Designing a minibinder against a bAvd-like domain

A phenylalanine flanked by acidic residues marks a helical face of our target, a bacterial bAvd-like domain-containing protein. Every structure and binding effect described here is computed, and none is measured.

Target: MTKNAEMVIFTRTFDMLTWLLPATNHFPKAHRHSLTKRLLDAAFDLRERLEEANLRQGAGRMERLRRADEALARMRLYLRLAAKWGWQSSGQYEHGSVMLAEIGKLLGGWQRSTSDPKPRGRESSGRGSEVEA

Starting binder: QSLLLAFDVFEKALGKMDDPEIRERARRIFLKIAENSSLIRYRVREFADELGVSLEDAADAFRAYFKSKGIDLSDDYWREVLQ

This is the structural model for those sequences.
């Protein structure tokens, strides 16, 4: 199902890279070797960990998905800093934020589906059976 | 919108990178996508449907694009894409 033509997360991370690489060309050169490099490294770490996860199952997959989630968190931080410092317009920041939010939703879904064959005695800790109060 | 447009934007951004490590990582992703015959088969069919051209003409467009970027995939690969 999720691999009909390609998993949606791979399309979304490719679109994100396609947007991000040119967008960072406008960041100040004085910070190019620090924040810009860290942001781009995080973006490629995210994509590469997802590719590795796709080739693995179980715990090996979960570890790569966890590393991908950490890279995504770093991207959110660095994108916010770039916007705070005026390196991005509000429209550019909003666009990047929307893309990262969608990637985060897809990643979370993949993490849940990877961990979700629950043993019978193992409970999902009150999420699925509780009434919202 | 189309995969070929996204490839072109990505490849052009790749050519502008100062950082050789980032360029290498980007090129590896580009090559990995281009070499995935199952993915390319679906995209070729999508492209043919959108433009109203034959599958062979759509595959020829993808083949020509990849070749223009130095990726010359075999005749067997393209037969697999078209099956």

Each step mutates the binder and compares it with the baseline, the best design so far.

1. What happens with A6G and F10I in the binder's first helix? The pair is computed to be about neutral, so the baseline stays. Gly6, like alanine, only grazes the target. Ile10 keeps the phenylalanine's contacts with target Phe14 and Leu21, and trades Leu17 for Thr18.

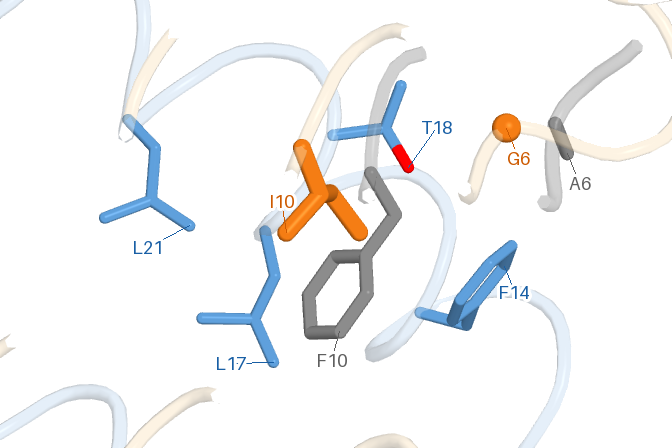
F10I and A6G near target Phe14, Leu17, Thr18 and Leu21, with old side chains gray, new ones orange and target residues blue. These views use one predicted model apiece and draw its polar contacts as dashes; a bond that most other predictions lack is treated as absent in the text.

2. How about F7Y in the first helix and R25Q in the second? The variant badly underperforms in silico and is dropped. No reliable pose emerges. Previously, binder Phe7 lay against target Phe14, while Arg25 rested on target Phe44 and formed salt bridges with Asp41, Asp45 and Glu48. Neutral glutamine cannot form those bridges, though the added tyrosine hydroxyl may also matter.

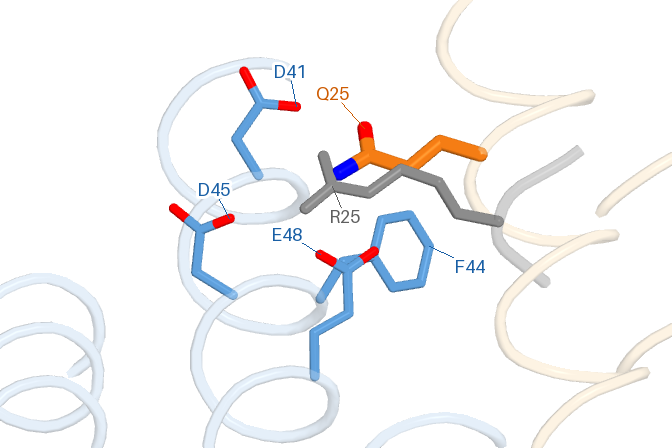
R25Q with target Asp41, Phe44, Asp45 and Glu48.

3. What do K32L and I33M in the second helix do alongside S38D in the third? The result is expected to be a stronger binder and becomes the baseline. Leu32 settles against target Glu51, which lysine only brushed, and Met33 keeps isoleucine's contact with target Phe14. Where serine had no steady partner, Asp38 forms a salt bridge with target Lys3. The gain cannot be assigned to any one mutation.

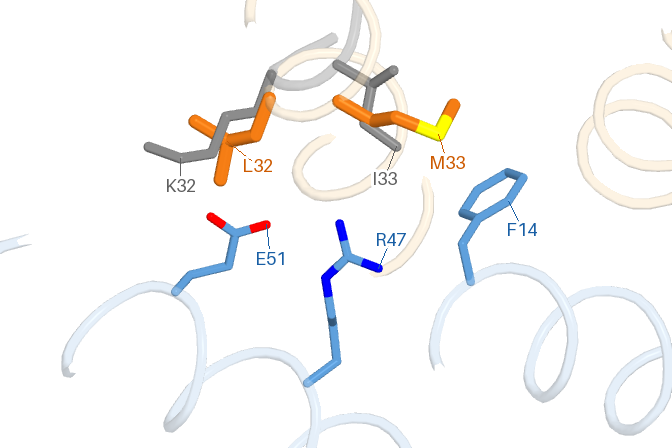
I33M and K32L with target Phe14, Arg47 and Glu51.

4. What follows from R25K and D38E, both preserving charge? The pair is computed to be highly unfavorable and is rejected. The model cannot place the binder reliably. Lysine lacks the broad guanidinium group that Arg25 offered the target's acidic cluster, and glutamate lengthens the side chain facing target Lys3. Geometry may matter as well as charge at either position.

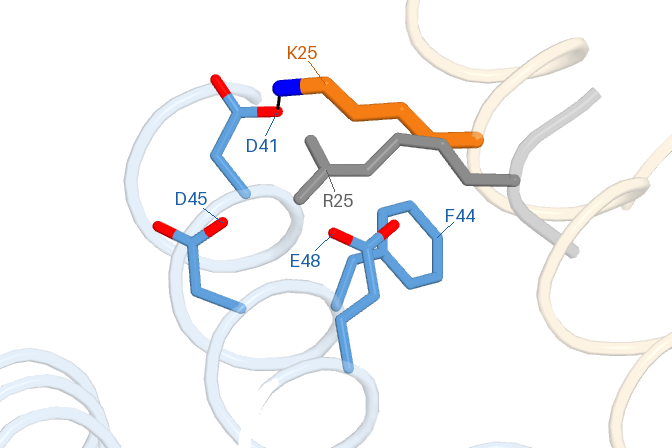
R25K with target Asp41, Phe44, Asp45 and Glu48.

5. What does F10I do alone? It underperforms in silico, and Phe10 stays. The smaller, branched side chain retains target Phe14, Thr18 and Leu21 but no longer reaches Leu17. That loss is a doubtful explanation, since it also occurred in step 1 without a net cost.

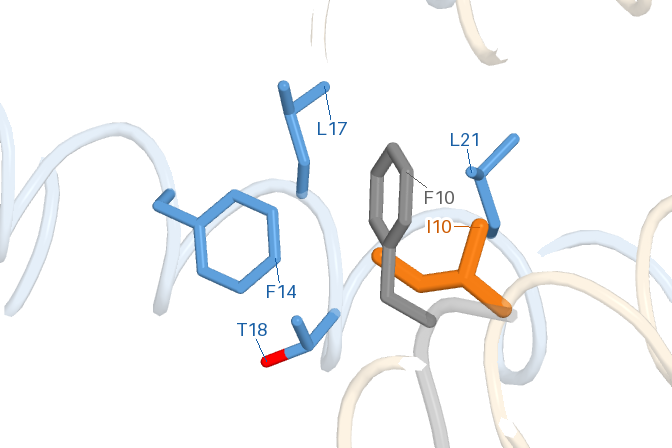
F10I with target Phe14, Leu17, Thr18 and Leu21.

6. And A26G, in the second helix? It is computed to be favorable and is carried forward. Alanine pressed against target Phe44, whereas glycine hardly meets it, and binder Met33 gains contact with target Arg47. Glycine usually destabilizes helices, but removing a methyl group here may ease crowding.

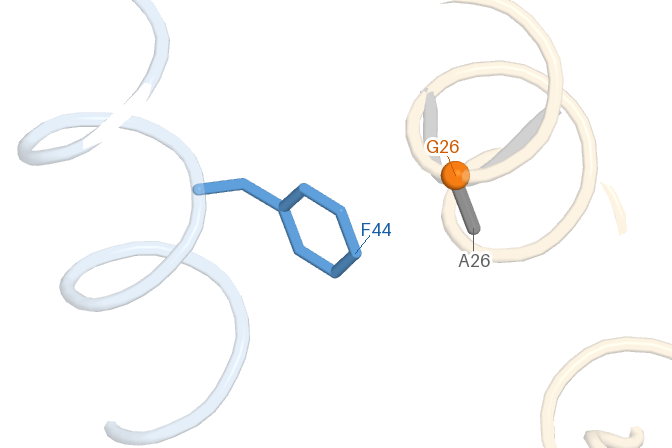
A26G beside target Phe44.

7. Where do F10S and L32A lead? The variant performs about equally in silico, leaving the baseline unchanged. Ser10 keeps target Thr18 but gives up Phe14, Leu17 and Leu21, and Ala32 only skims target Glu51. Binder Met17 and Ile29 pick up target Leu40 and Glu48, respectively, yet the contacts do not really explain this tolerance.

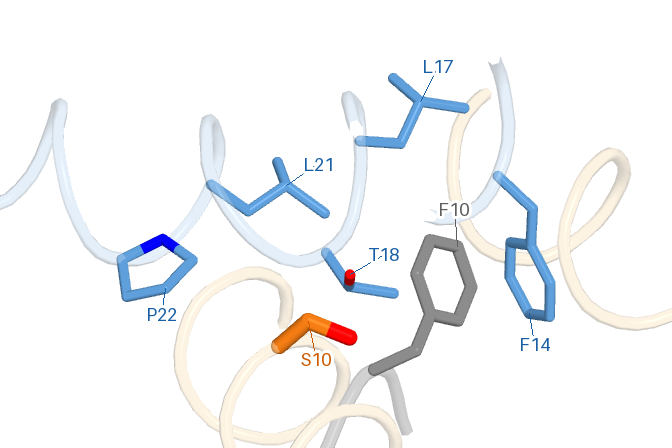
F10S with target Phe14, Leu17, Thr18, Leu21 and Pro22.

8. What comes of V9I in the first helix with R43L in the third? The pair outperforms the baseline in silico and replaces it. Ile9 meets target Thr18 as valine did, and Leu43, like arginine, only brushes target Thr11. Elsewhere, binder Asn36 gains hydrogen bonds to target Glu51 and Asn54, so the benefit may be indirect.

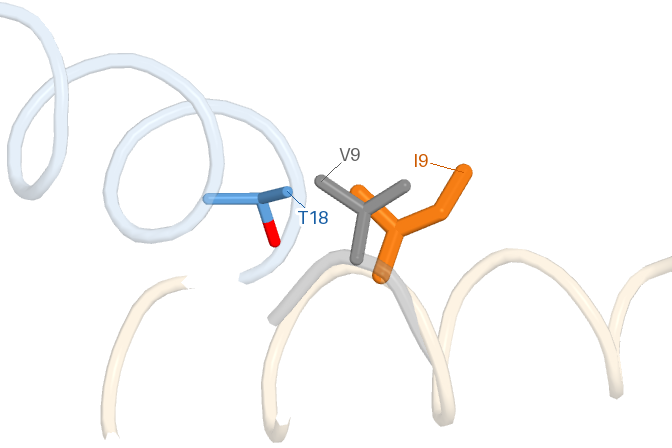
V9I beside target Thr18.

9. How does G26M fare? It is expected to give a weaker binder, so glycine remains. Methionine restores contact with target Phe44, but binder Ile9, Phe10 and Leu14 lose target Thr18, Leu17 and Leu21, respectively. Together with step 6, this suggests that bulk here pushes the first helix out of position.

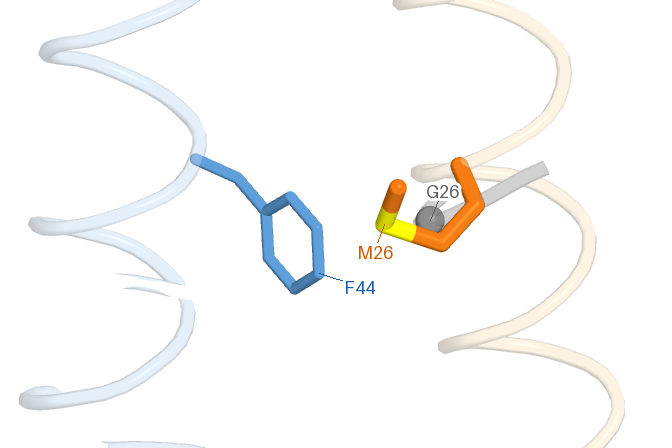
G26M beside target Phe44.

10. What of K16E in the first helix with L32N in the second? The predicted effect is roughly neutral, and neither is kept. Glu16 grazes target Asn25, where lysine had no steady partner, and Asn32 meets target Glu51 as leucine did. Binder Asn36 loses its hydrogen bonds, so these appear dispensable.

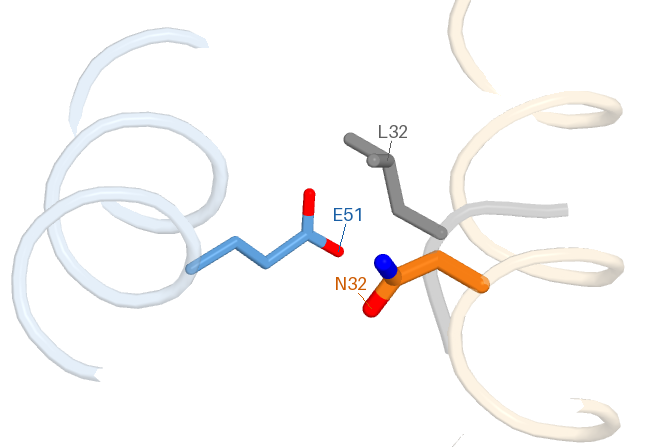
L32N beside target Glu51.

11. What results from F10N, I22L and D38S, one in each helix? The variant is expected to be a much weaker binder and is discarded. Asn10 hydrogen-bonds to target Thr18 but loses Phe14, while Leu22 preserves isoleucine's contacts with target Lys37, Leu40 and Phe44. Ser38 gives up the salt bridge to target Lys3 and a hydrogen bond to Asn54. Either that loss or an amide in a nonpolar patch could be costly.

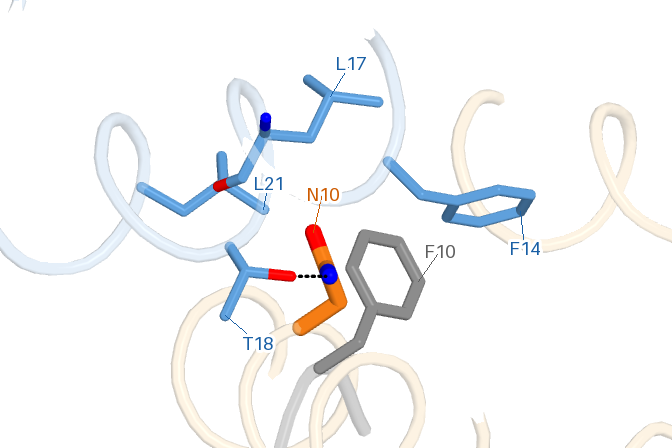
F10N with target Phe14, Leu17, Thr18 and Leu21.

12. And if F10N is paired with K16F? This is computed to be strongly unfavorable, and the baseline holds. Asn10 touches target Phe14 and Thr18 but loses Leu17 and Leu21; Phe16, like lysine, finds no lasting partner. Asparagine is shared with step 11 and thus suspect, although serine's tolerance shows that polarity alone is not the explanation.

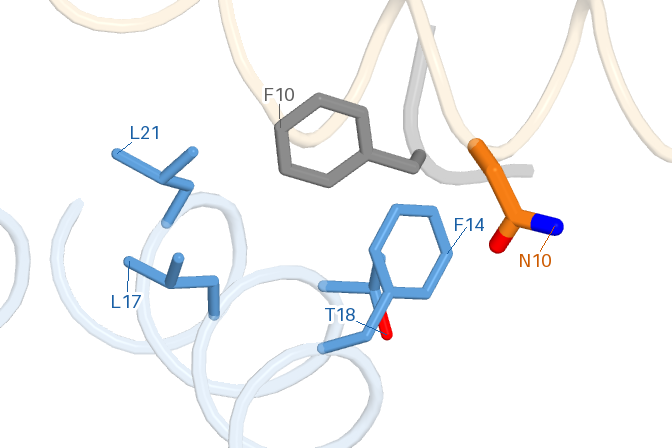
F10N with target Phe14, Leu17, Thr18 and Leu21.

13. What happens with A6W in the first helix and I29K in the second? The pair underperforms by a wide margin in silico and is set aside. It yields no trustworthy pose. Binder Ala6 only grazed target Phe14, while Ile29 lay against target Phe44, Arg47 and Glu48. Tryptophan may be too large, or lysine may bring unwelcome charge near Arg47.

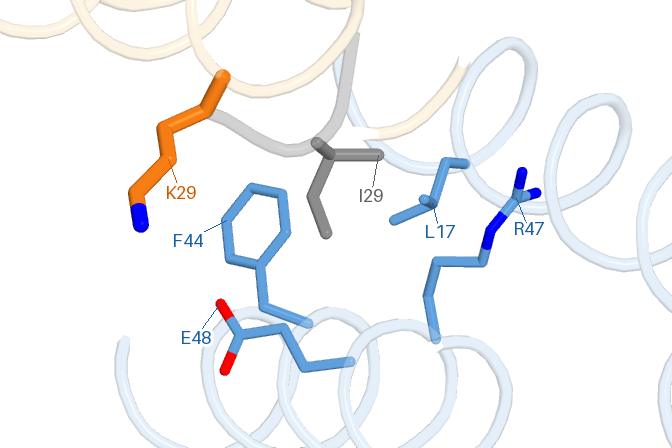
I29K with target Leu17, Phe44, Arg47 and Glu48, the variant laid onto the earlier design's pose.

14. How do M33L and D38T compare with the baseline? They are computed to be unfavorable and are not retained. Leu33 still meets target Phe14. Thr38 keeps target Met7 but loses the salt bridge to Lys3 and the hydrogen bond to Asn54. The missing carboxylate is a plausible cause, though not an isolated one.

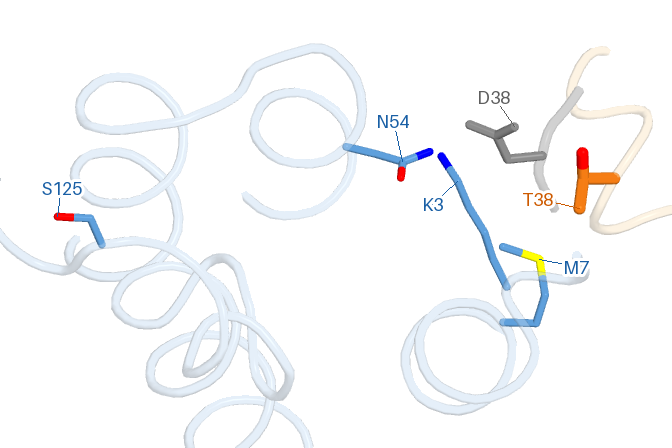
D38T with target Lys3, Met7, Asn54 and Ser125.

15. What about R25Q with L39Y in the third helix? A far weaker binder is expected, so the baseline stands. The modelled pose shifts: Gln25 leaves the acidic cluster for target Phe14. Position 39 moves from target Met7 and Phe10 to Lys37, Leu40 and Phe44, hydrogen-bonding to Asp41. With steps 2 and 4, this suggests that Arg25 anchors the binder's orientation.

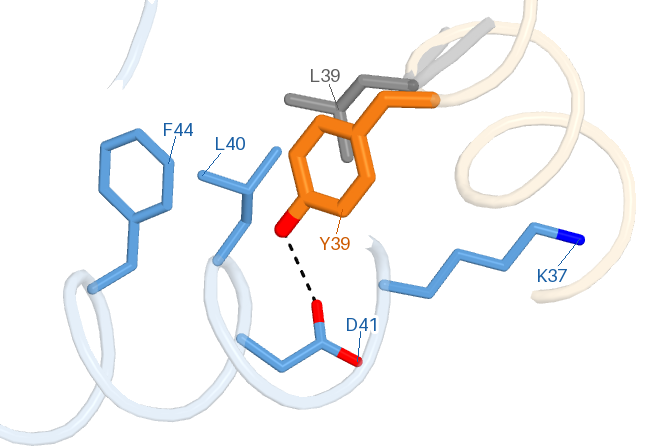
L39Y with target Lys37, Leu40, Asp41 and Phe44, the old binder laid onto the new pose.

16. What do L39Q and Y42F do in the third helix? They underperform severely in silico and are left behind. Polar Gln39 abandons target Met7 and Phe10 and only skims Thr11. Phe42 loses the tyrosine's contacts with target Asn4 and Met7, and binder Asp38 loses target Lys3. This helix appears to lose its grip.

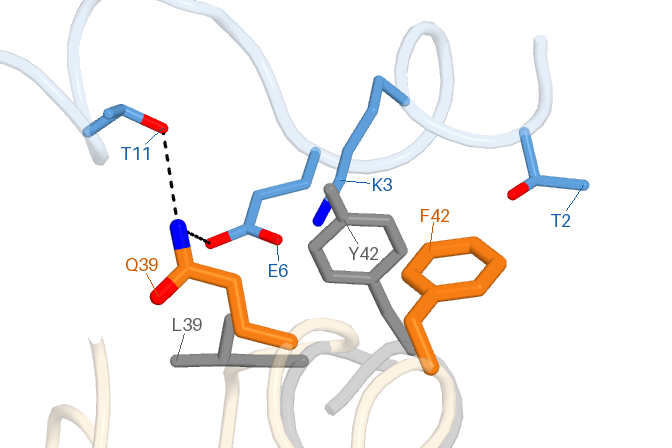
L39Q and Y42F with target Thr2, Lys3, Glu6 and Thr11, the old binder laid onto the new pose.

17. What happens when F10I accompanies L39F? The pair is computed to be favorable and becomes the baseline. Ile10 keeps target Phe14, Leu17 and Thr18 while releasing Leu21, which binder Ala13 picks up. Phe39 retains target Phe10 and trades Met7 for Phe14, bringing aromatic rings together. F10I alone underperformed on an earlier baseline, so Phe39 may supply the gain, or the two may cooperate.

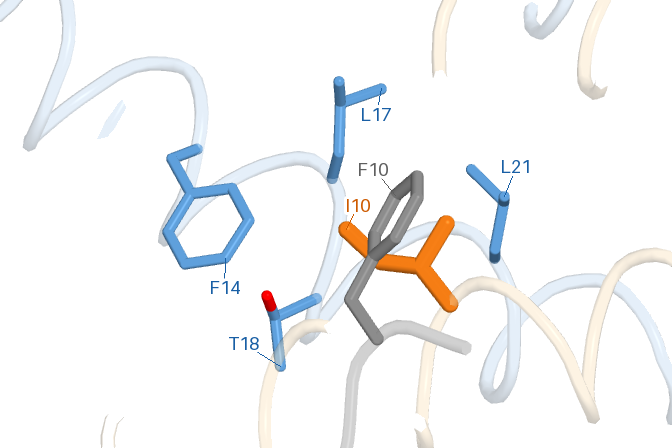
F10I with target Phe14, Leu17, Thr18 and Leu21.

The design from step 17 is the best overall and is expected to be a far stronger binder than the start, with a confidently predicted interface. It carries V9I, F10I, A26G, K32L, I33M, S38D, L39F and R43L.

Final binder: QSLLLAFDIIEKALGKMDDPEIRERGRRIFLLMAENSDFIRYLVREFADELGVSLEDAADAFRAYFKSKGIDLSDDYWREVLQ

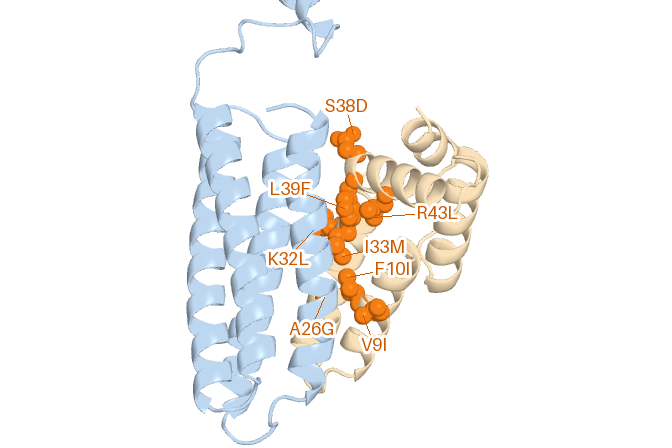
The final complex, with the target pale blue, the binder pale orange and side chains that differ from the start as orange spheres.

What does this target want from a binder? The predictions favor nonpolar cover for target Phe14, Leu17, Thr18 and Leu21, supplied by binder positions 7, 9, 10, 13, 14, 17 and 33, with phenylalanine at 39 against target Phe10 and Phe14. Around target Phe44, they favor arginine at 25 facing Asp41, Asp45 and Glu48, glycine at 26 and isoleucine at 29. Near target Met7, they favor keeping Asp38 and Tyr42, although the final model lacks the bridge to target Lys3. Binder position 32 appears permissive, and the best choice at 10 depends on context.

The predictions argue against bulk at 26 and, less certainly because other mutations came along, against replacing Arg25 or Asp38, or introducing asparagine at 10, tryptophan at 6, lysine at 29, or glutamine or tyrosine at 39.